Mutating a nanobody against haloacid dehalogenase

The target is a haloacid dehalogenase from Pseudomonadota.

Target sequence: MLDIYYADFDTTVIPSDPGCLELAGSIDLDAHRSLAALFDKARQAGADLRYFDDTLLEPEQVVILLNILMTNEYVLEGNEHALAAFNSMRDLLERAAKRGVGLVAFAD

Starting nanobody, numbered sequentially along its chain: QLQLVESGGGLVQAGGSLRLSCTASGSAQFMGWFRQGPGKEREFVAVIFIGLGITYYVDSVKGRFTISRDNAKNTLYLQMNSLKSEDTAVYYCAALYNNPNPRLYWGKGTRVTVSS

Folding the sequences together gives this model.
């Protein structure tokens, strides 16, 4: 399970544990794999969210990842599992973008 | 050749207004504004997703700032109303281009100073 938390502007490095951070959401391995093509494209654009690594996404990287998802949804047509993962990920990213904050993810 | 040219920054009294402009070459997937205040990290301000027409704003500027685009001029605008001293920052235009690979481009910035 990849657990994802809001990272305020004061969060400039990945903390050793989530502590008092507010949970934004979680994705499992199957959900992350179903979006692999989109995550690969986002990585090339500088917004790398890997399943097996802890990561910090700055606010601009949140917006990059959100844009990649929204402009490439068509590649998931007919794949209900991937679309469910996409919707979950999009909602999480939209909330972070509206707050103007980044995200920090902790891998199991 | 990909270029982002900002303009419209300056000195303004609190409660005043400014309009920033950013002219881009080429076709972007999104365009947006970021800012960096004195001694602070760069923060997101507003973005418009091209083609989708969807906009996002950071909560601190919602209702005061409006992002818009003139497609004919390929120009991004940020209308900033009811300016506060905390809005003092260098404002950067940013654009994401996907040709052949997605890449984020930044302008050189335009300075906005809000005096009390």
């Amino acid at each position: 399970m990849l657990d994802i938390y809001y990272a305020d502007f004061d969060t400039t490095v990945i903390p050793s544990d989530p502590g008092c951070l507010e949970l934004a959401g979680s994705i499992d391995l199957d959900a992350h794999r179903s979006l692999a093509a989109l995550f690969d494209k986002a990585r090339q654009a500088g917004a790398d969210l890997r399943y097996f690594d802890d990561t910090l996404l700055e606010p601009e990287q949140v917006v990059i990842l959100l844009n990649i998802l929204m402009t490439n949804e068509y590649v998931l047509e007919g794949n209900e599992h991937a679309l469910a993962a996409f919707n979950s990920m999009r909602d999480l990213l939209e909330r972070a973008a509206k707050r103007g904050v980044g995200l920090v993810a902790f891998a199991d | 050749q990909l270029q982002l040219v900002e303009s419209g920054g300056g000195l303004v009294q609190a409660g005043g207004s400014l309009r920033l402009s950013c002219t881009a070459s080429g076709s972007a997937q999104f365009m947006g504004w970021f800012r960096q205040g004195p001694g602070k990290e760069r923060e997101f301000v507003a973005v418009i997703f091209i083609g989708l027409g969807i906009t996002y704003y950071v909560d601190s500027v919602k209702g005061r700032f409006t992002i818009s685009r003139d497609n004919a001029k390929n120009t991004l605008y940020l209308q900033m109303n009811s300016l506060k001293s905390e809005d003092t920052a260098v404002y950067y235009c940013a654009a994401l281009y996907n040709n052949p690979n997605p890449r984020l481009y930044w302008g050189k910035g335009t300075r906005v100073t809000v005096s009390s």

Every structure and every change in binding described here comes from computational prediction, with nothing measured at the bench.

What happens to affinity when N101→D is introduced into the binder? Predicted affinity falls. The mutation puts a negative charge in CDR3, the nanobody's third binding loop, while hardly changing the side chain's shape. Neither this candidate nor the starting design can be placed reliably on the target, so no contacts explain the loss. The starting design remains the baseline, the best design so far and the one each new mutation is made in.

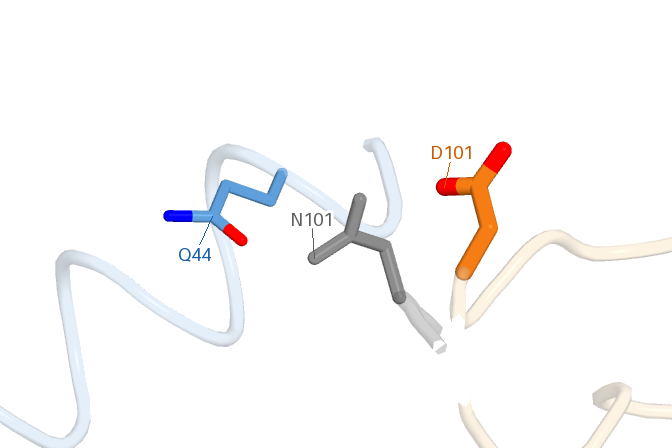
The binder's N101→D mutation, with the old side chain in gray, the new one in orange and target residue Q44 in blue. Here and below, any dashes link polar atoms that lie close in one sampled model; the text counts only contacts that most of the models share.

Is it true that Y56→D would leave binding unaffected? No, binding is predicted to drop. Binder position 56 lies on the strand leading out of CDR2, and here it trades a broad aromatic ring for a short, charged side chain. The binding geometry is uncertain before and after, so either the missing ring or the new charge could be responsible. The baseline keeps Y56.

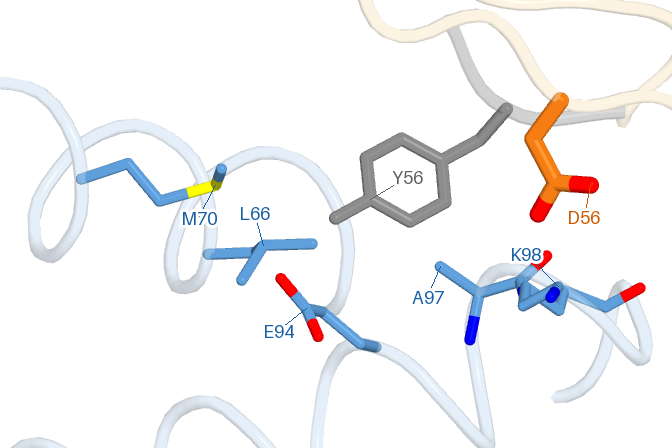
Y56→D on the binder, shown with target residues L66, M70, E94, A97 and K98.

Is F49→L expected to increase the binder's affinity? No, little change is expected. The contacts of the original phenylalanine, at the start of CDR2, are uncertain, but the leucine is modelled resting against the target's N67 and M70, both in a helix. Methionine is a natural partner for a nonpolar side chain, and the tie suggests that an aromatic ring is not essential here. With nothing gained, F49 stays.

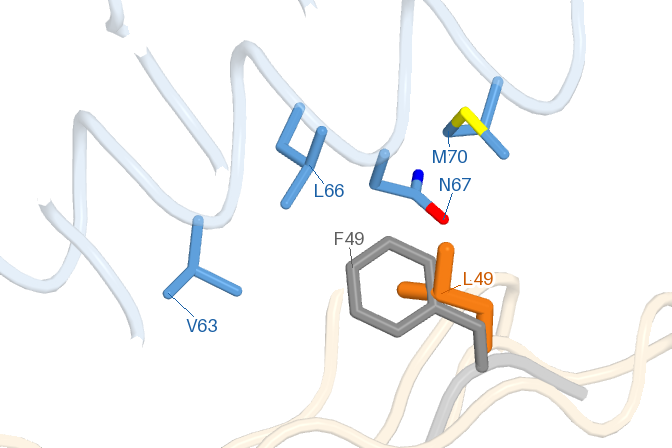
F49→L on the binder, shown with target residues V63, L66, N67 and M70.

How does affinity respond to F49→S at the same position? It falls in the prediction. Serine is small and polar, and this candidate finds no dependable position on the target. Since leucine is tolerated, a reasonable inference is that binder position 49 needs hydrophobic bulk that serine cannot supply.

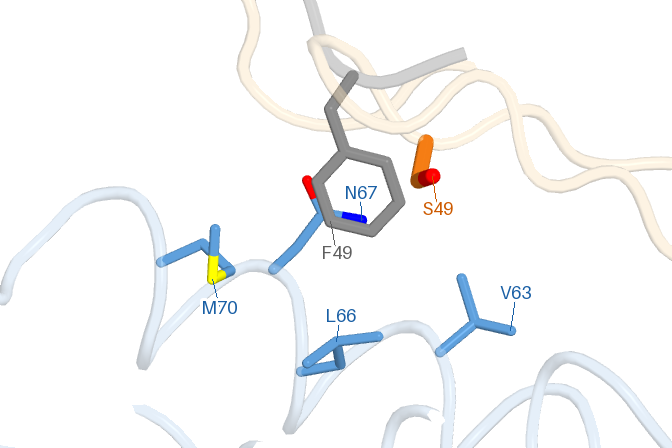
A close-up of the binder's F49→S with the target's V63, L66, N67 and M70.

Would binding be unaffected by Y56→N, back beside CDR2? No, the computed binding is weaker. Asparagine is about the size of aspartate but neutral, so negative charge alone is unlikely to account for both losses at this binder position. The missing tyrosine ring is the common factor, although the placement is too uncertain to identify a lost contact.

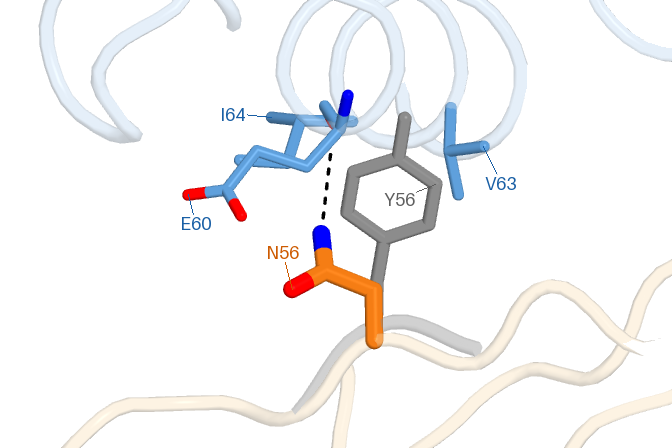
Y56→N with target residues E60, V63 and I64, the old binder overlaid on the new pose.

Should we expect F30→N to raise affinity? No, a decrease is expected. The binder's F30 sits in CDR1, and asparagine replaces its flat, nonpolar face with a small amide that interacts well with water. That may leave less hydrophobic surface to bury, though there are no trustworthy contacts to confirm it.

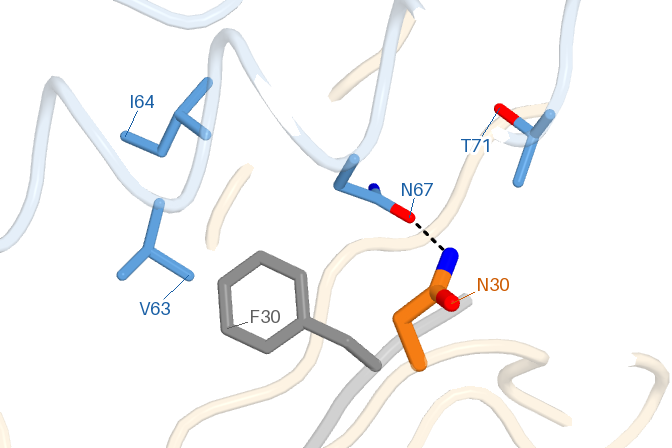
F30→N on the binder, shown with target residues V63, I64, N67 and T71.

What does F49→Y do to affinity for the target? Modelled affinity goes down. Tyrosine keeps the ring in the binder's CDR2 and adds only a hydroxyl at its tip. The docking remains unsettled, but the pattern across leucine, serine and tyrosine suggests that the position prefers a wholly nonpolar side chain. In general, a hydroxyl is costly to bury unless it finds a hydrogen bond partner.

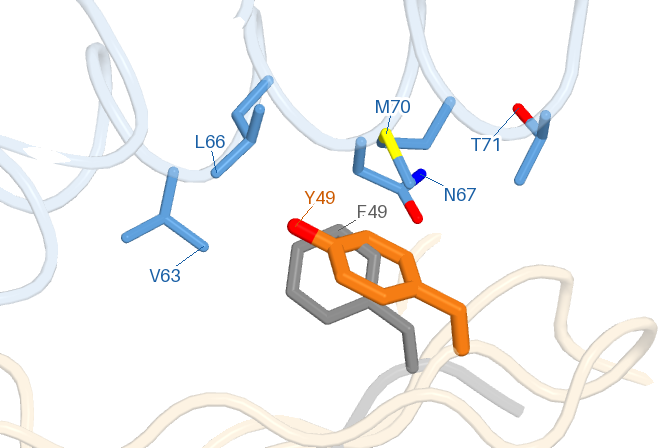
The binder's F49→Y alongside the target's V63, L66, N67, M70 and T71.

Is it true that Y56→K would make no difference to binding? No, a drop is predicted. Lysine brings a long, flexible chain and a positive charge to the flank of the binder's CDR2, again without a well-defined complex. Negative, neutral and positive replacements have now all fared worse, which points toward something tyrosine itself provides.

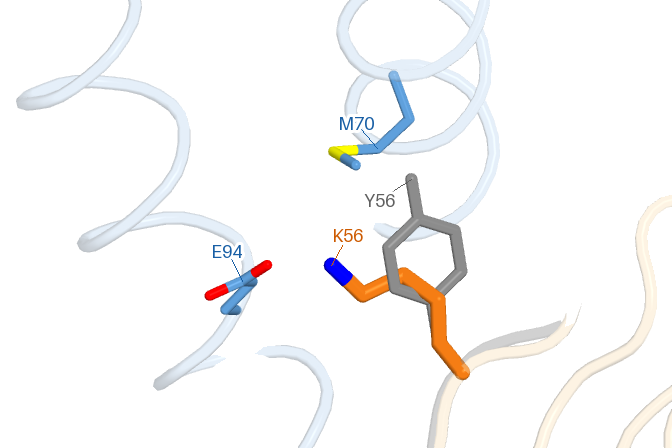
Y56→K with target residues M70 and E94, the old binder overlaid on the new pose.

Is F30→I expected to strengthen binding? No, it is expected to weaken it. Isoleucine keeps this CDR1 position hydrophobic, but it is smaller than phenylalanine and branches close to the backbone. No reliable contacts are available for either version. Taken with the asparagine result, the loss suggests that the reach or flat shape of the binder's F30 matters.

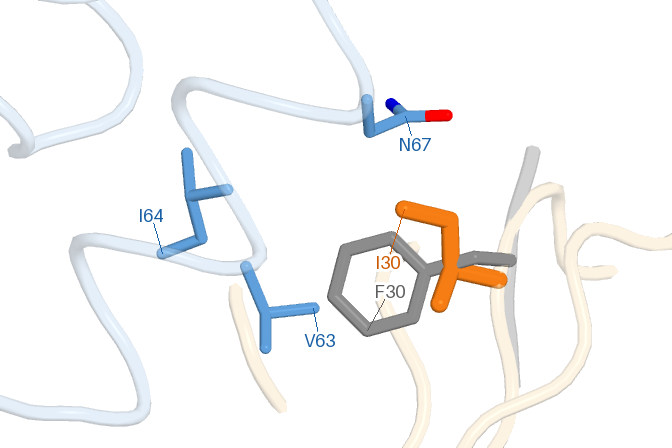
F30→I on the binder, shown with target residues V63, I64 and N67.

What happens when N98→Q is introduced into the binder's CDR3? Predicted affinity holds about steady. Glutamine carries the same neutral amide as asparagine, one carbon farther out. The asparagine's partners are unknown and the glutamine makes no consistent contact with the target, so the extra reach appears to add little. The mutation is not carried forward.

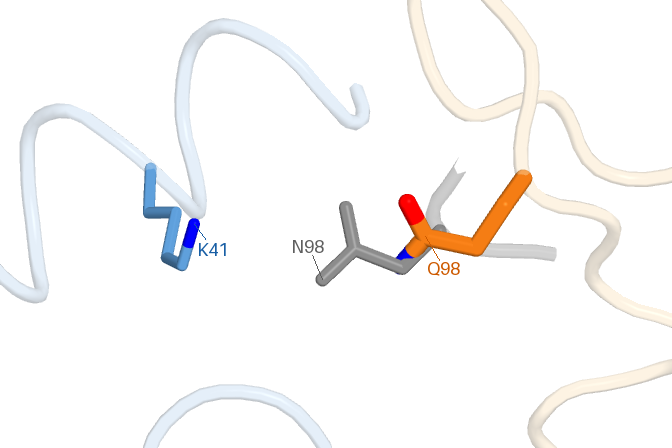
A close-up of the binder's N98→Q with the target's K41.

Would Y56→S leave binding as it is? No, binding drops in the prediction. Serine retains a hydroxyl beside the binder's CDR2, but it lacks the ring that holds tyrosine's hydroxyl far from the backbone. The complex is again too uncertain to read. Every replacement at this position is consistent with a need for tyrosine's aromatic surface, perhaps together with its polar tip.

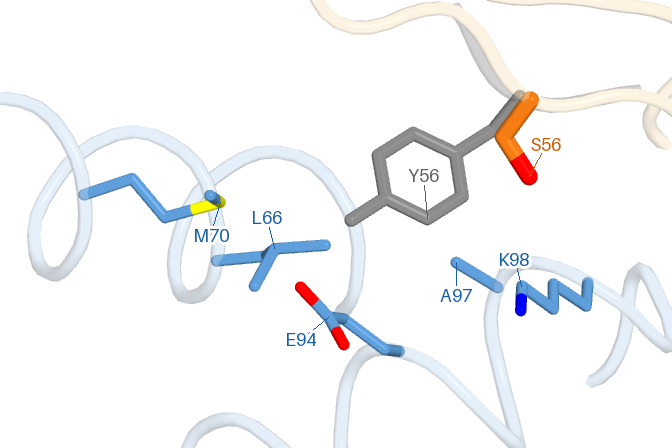
The binder's Y56→S alongside the target's L66, M70, E94, A97 and K98.

Is L104→G likely to increase affinity? No, a decrease is predicted. This mutation strips a hydrophobic side chain from the end of the binder's CDR3 and makes the backbone more flexible. Either effect could be costly, and without a settled binding geometry the two cannot be separated.

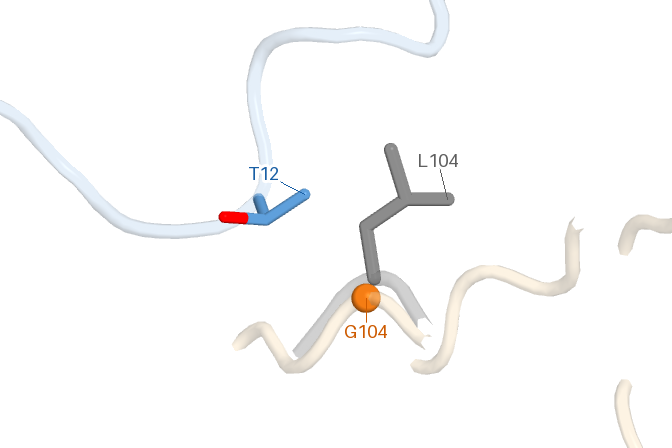
L104→G with target residue T12, the old binder overlaid on the new pose.

How does affinity change with L96→Q? Computed affinity falls. Binder position 96 lies near the start of CDR3, and glutamine offers roughly leucine's bulk with a polar end. Neither version docks convincingly, so a preference for nonpolar character here is only an inference. The baseline is still the starting design.

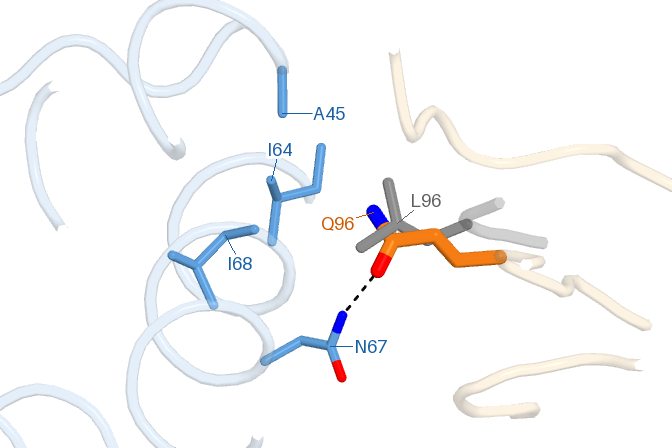
L96→Q on the binder, shown with target residues A45, I64, N67 and I68.

Is it true that P102→G would have no effect on binding? No, weaker binding is predicted. Proline restricts the backbone of the binder's CDR3, whereas glycine lets it adopt many shapes. A looser loop may pay a larger penalty for becoming ordered against the target, although the modelled complexes are too doubtful to show this.

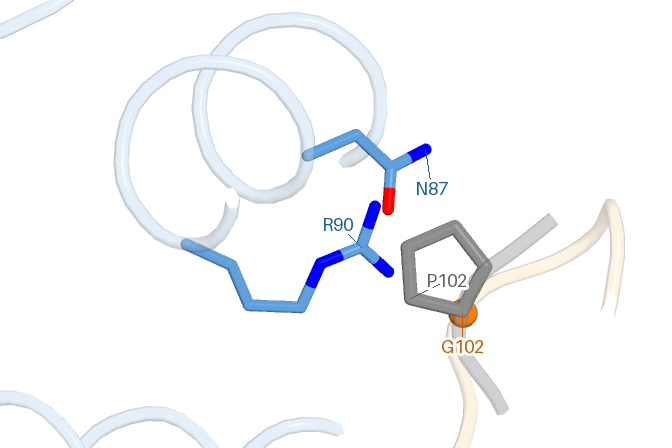
P102→G with target residues N87 and R90, the old binder overlaid on the new pose.

Is N98→D expected to increase the binder's affinity? Yes, a large increase is expected. The binder can now be placed on the target, yet the new aspartate in CDR3 holds no persistent contact with it, so direct contacts do not explain the gain. Since neutral glutamine changes little here, the negative charge may be what matters, perhaps through longer-range attraction or an effect on the loop's shape. This candidate becomes the baseline.

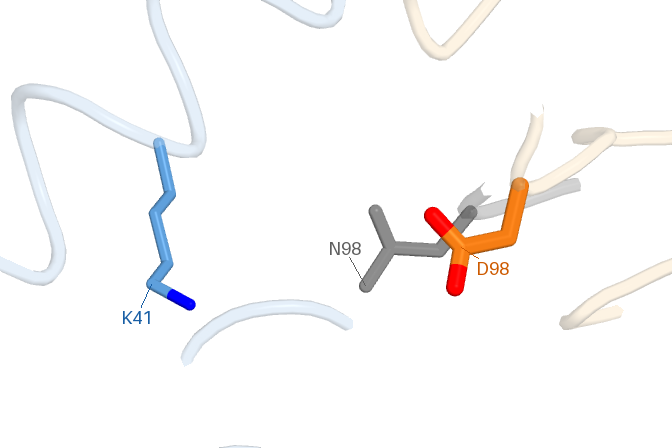
A close-up of the binder's N98→D with the target's K41.

What happens to affinity when L96→F is added to the baseline carrying D98? Predicted affinity rises. Leucine at this CDR3 position only grazes the target's A45 and N67, whereas phenylalanine settles against A45 and I64. The larger ring plausibly covers these nonpolar helix residues better, which also fits the earlier loss with polar glutamine. Elsewhere, the binder's D98 gains a salt bridge with the target's K41, and its P102 comes to rest against the target's Q44. Some of the benefit may therefore come from better seating of the whole loop. The mutation is kept.

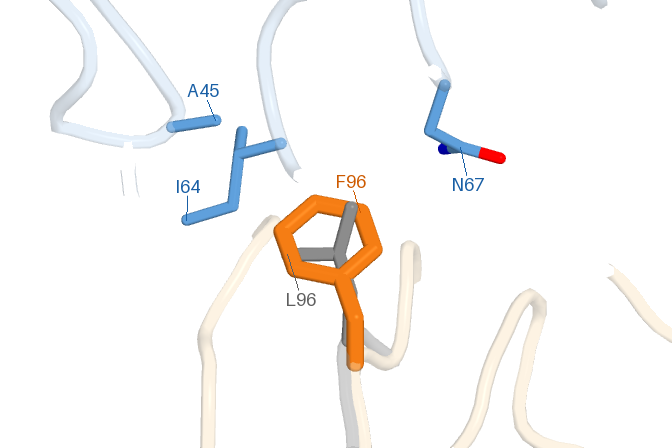
L96→F on the binder, shown with target residues A45, I64 and N67.

The best design overall combines N98→D and L96→F. It is predicted to bind far better than the starting nanobody, and its interface is modelled with confidence.

Final sequence: QLQLVESGGGLVQAGGSLRLSCTASGSAQFMGWFRQGPGKEREFVAVIFIGLGITYYVDSVKGRFTISRDNAKNTLYLQMNSLKSEDTAVYYCAAFYDNPNPRLYWGKGTRVTVSS

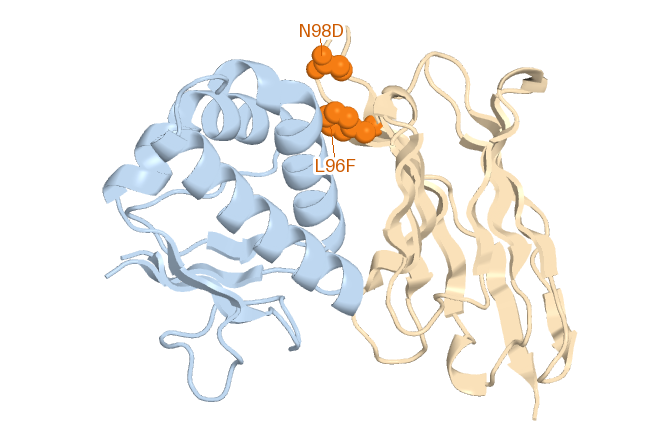
The whole final complex, with the target in pale blue, the binder in pale orange and the side chains from N98→D and L96→F as orange spheres.

For this target, the predictions favor a binder that lays large nonpolar side chains across the helix bearing V63, I64, L66, N67 and M70. In the final model, the binder's F30 covers the target's V63, I64 and N67, while its F49 meets V63, L66, N67 and M70. The binder's F96 spans the target's I64 and A45. Among the residues tried, phenylalanine does best at binder positions 30 and 96, and either phenylalanine or leucine serves at 49. The binder's Y56 leans on the target's L66 and E94 and hydrogen bonds to E94, a double role that may explain why its replacements all fare worse.

Around this core, the predictions favor complementary charges and a well-supported CDR3. Aspartate at binder position 98 pairs with the target's K41, the binder's P102 sits against Q44 and A45, and its L104 against E60 and I64. The nanobody framework also takes part, though no candidate tests it: its R42 forms a salt bridge with the target's E60, and its F34, F44 and V47 gather around the target's V63.

The changes to avoid, all judged in the starting design with its uncertain placement, are polar side chains at binder positions 49 and 96, loss of the rings at 30 and 56, and glycine at 102 or 104. Negative charge also needs the right location, since the same asparagine-to-aspartate swap that greatly improves predicted binding at position 98 weakens it at 101.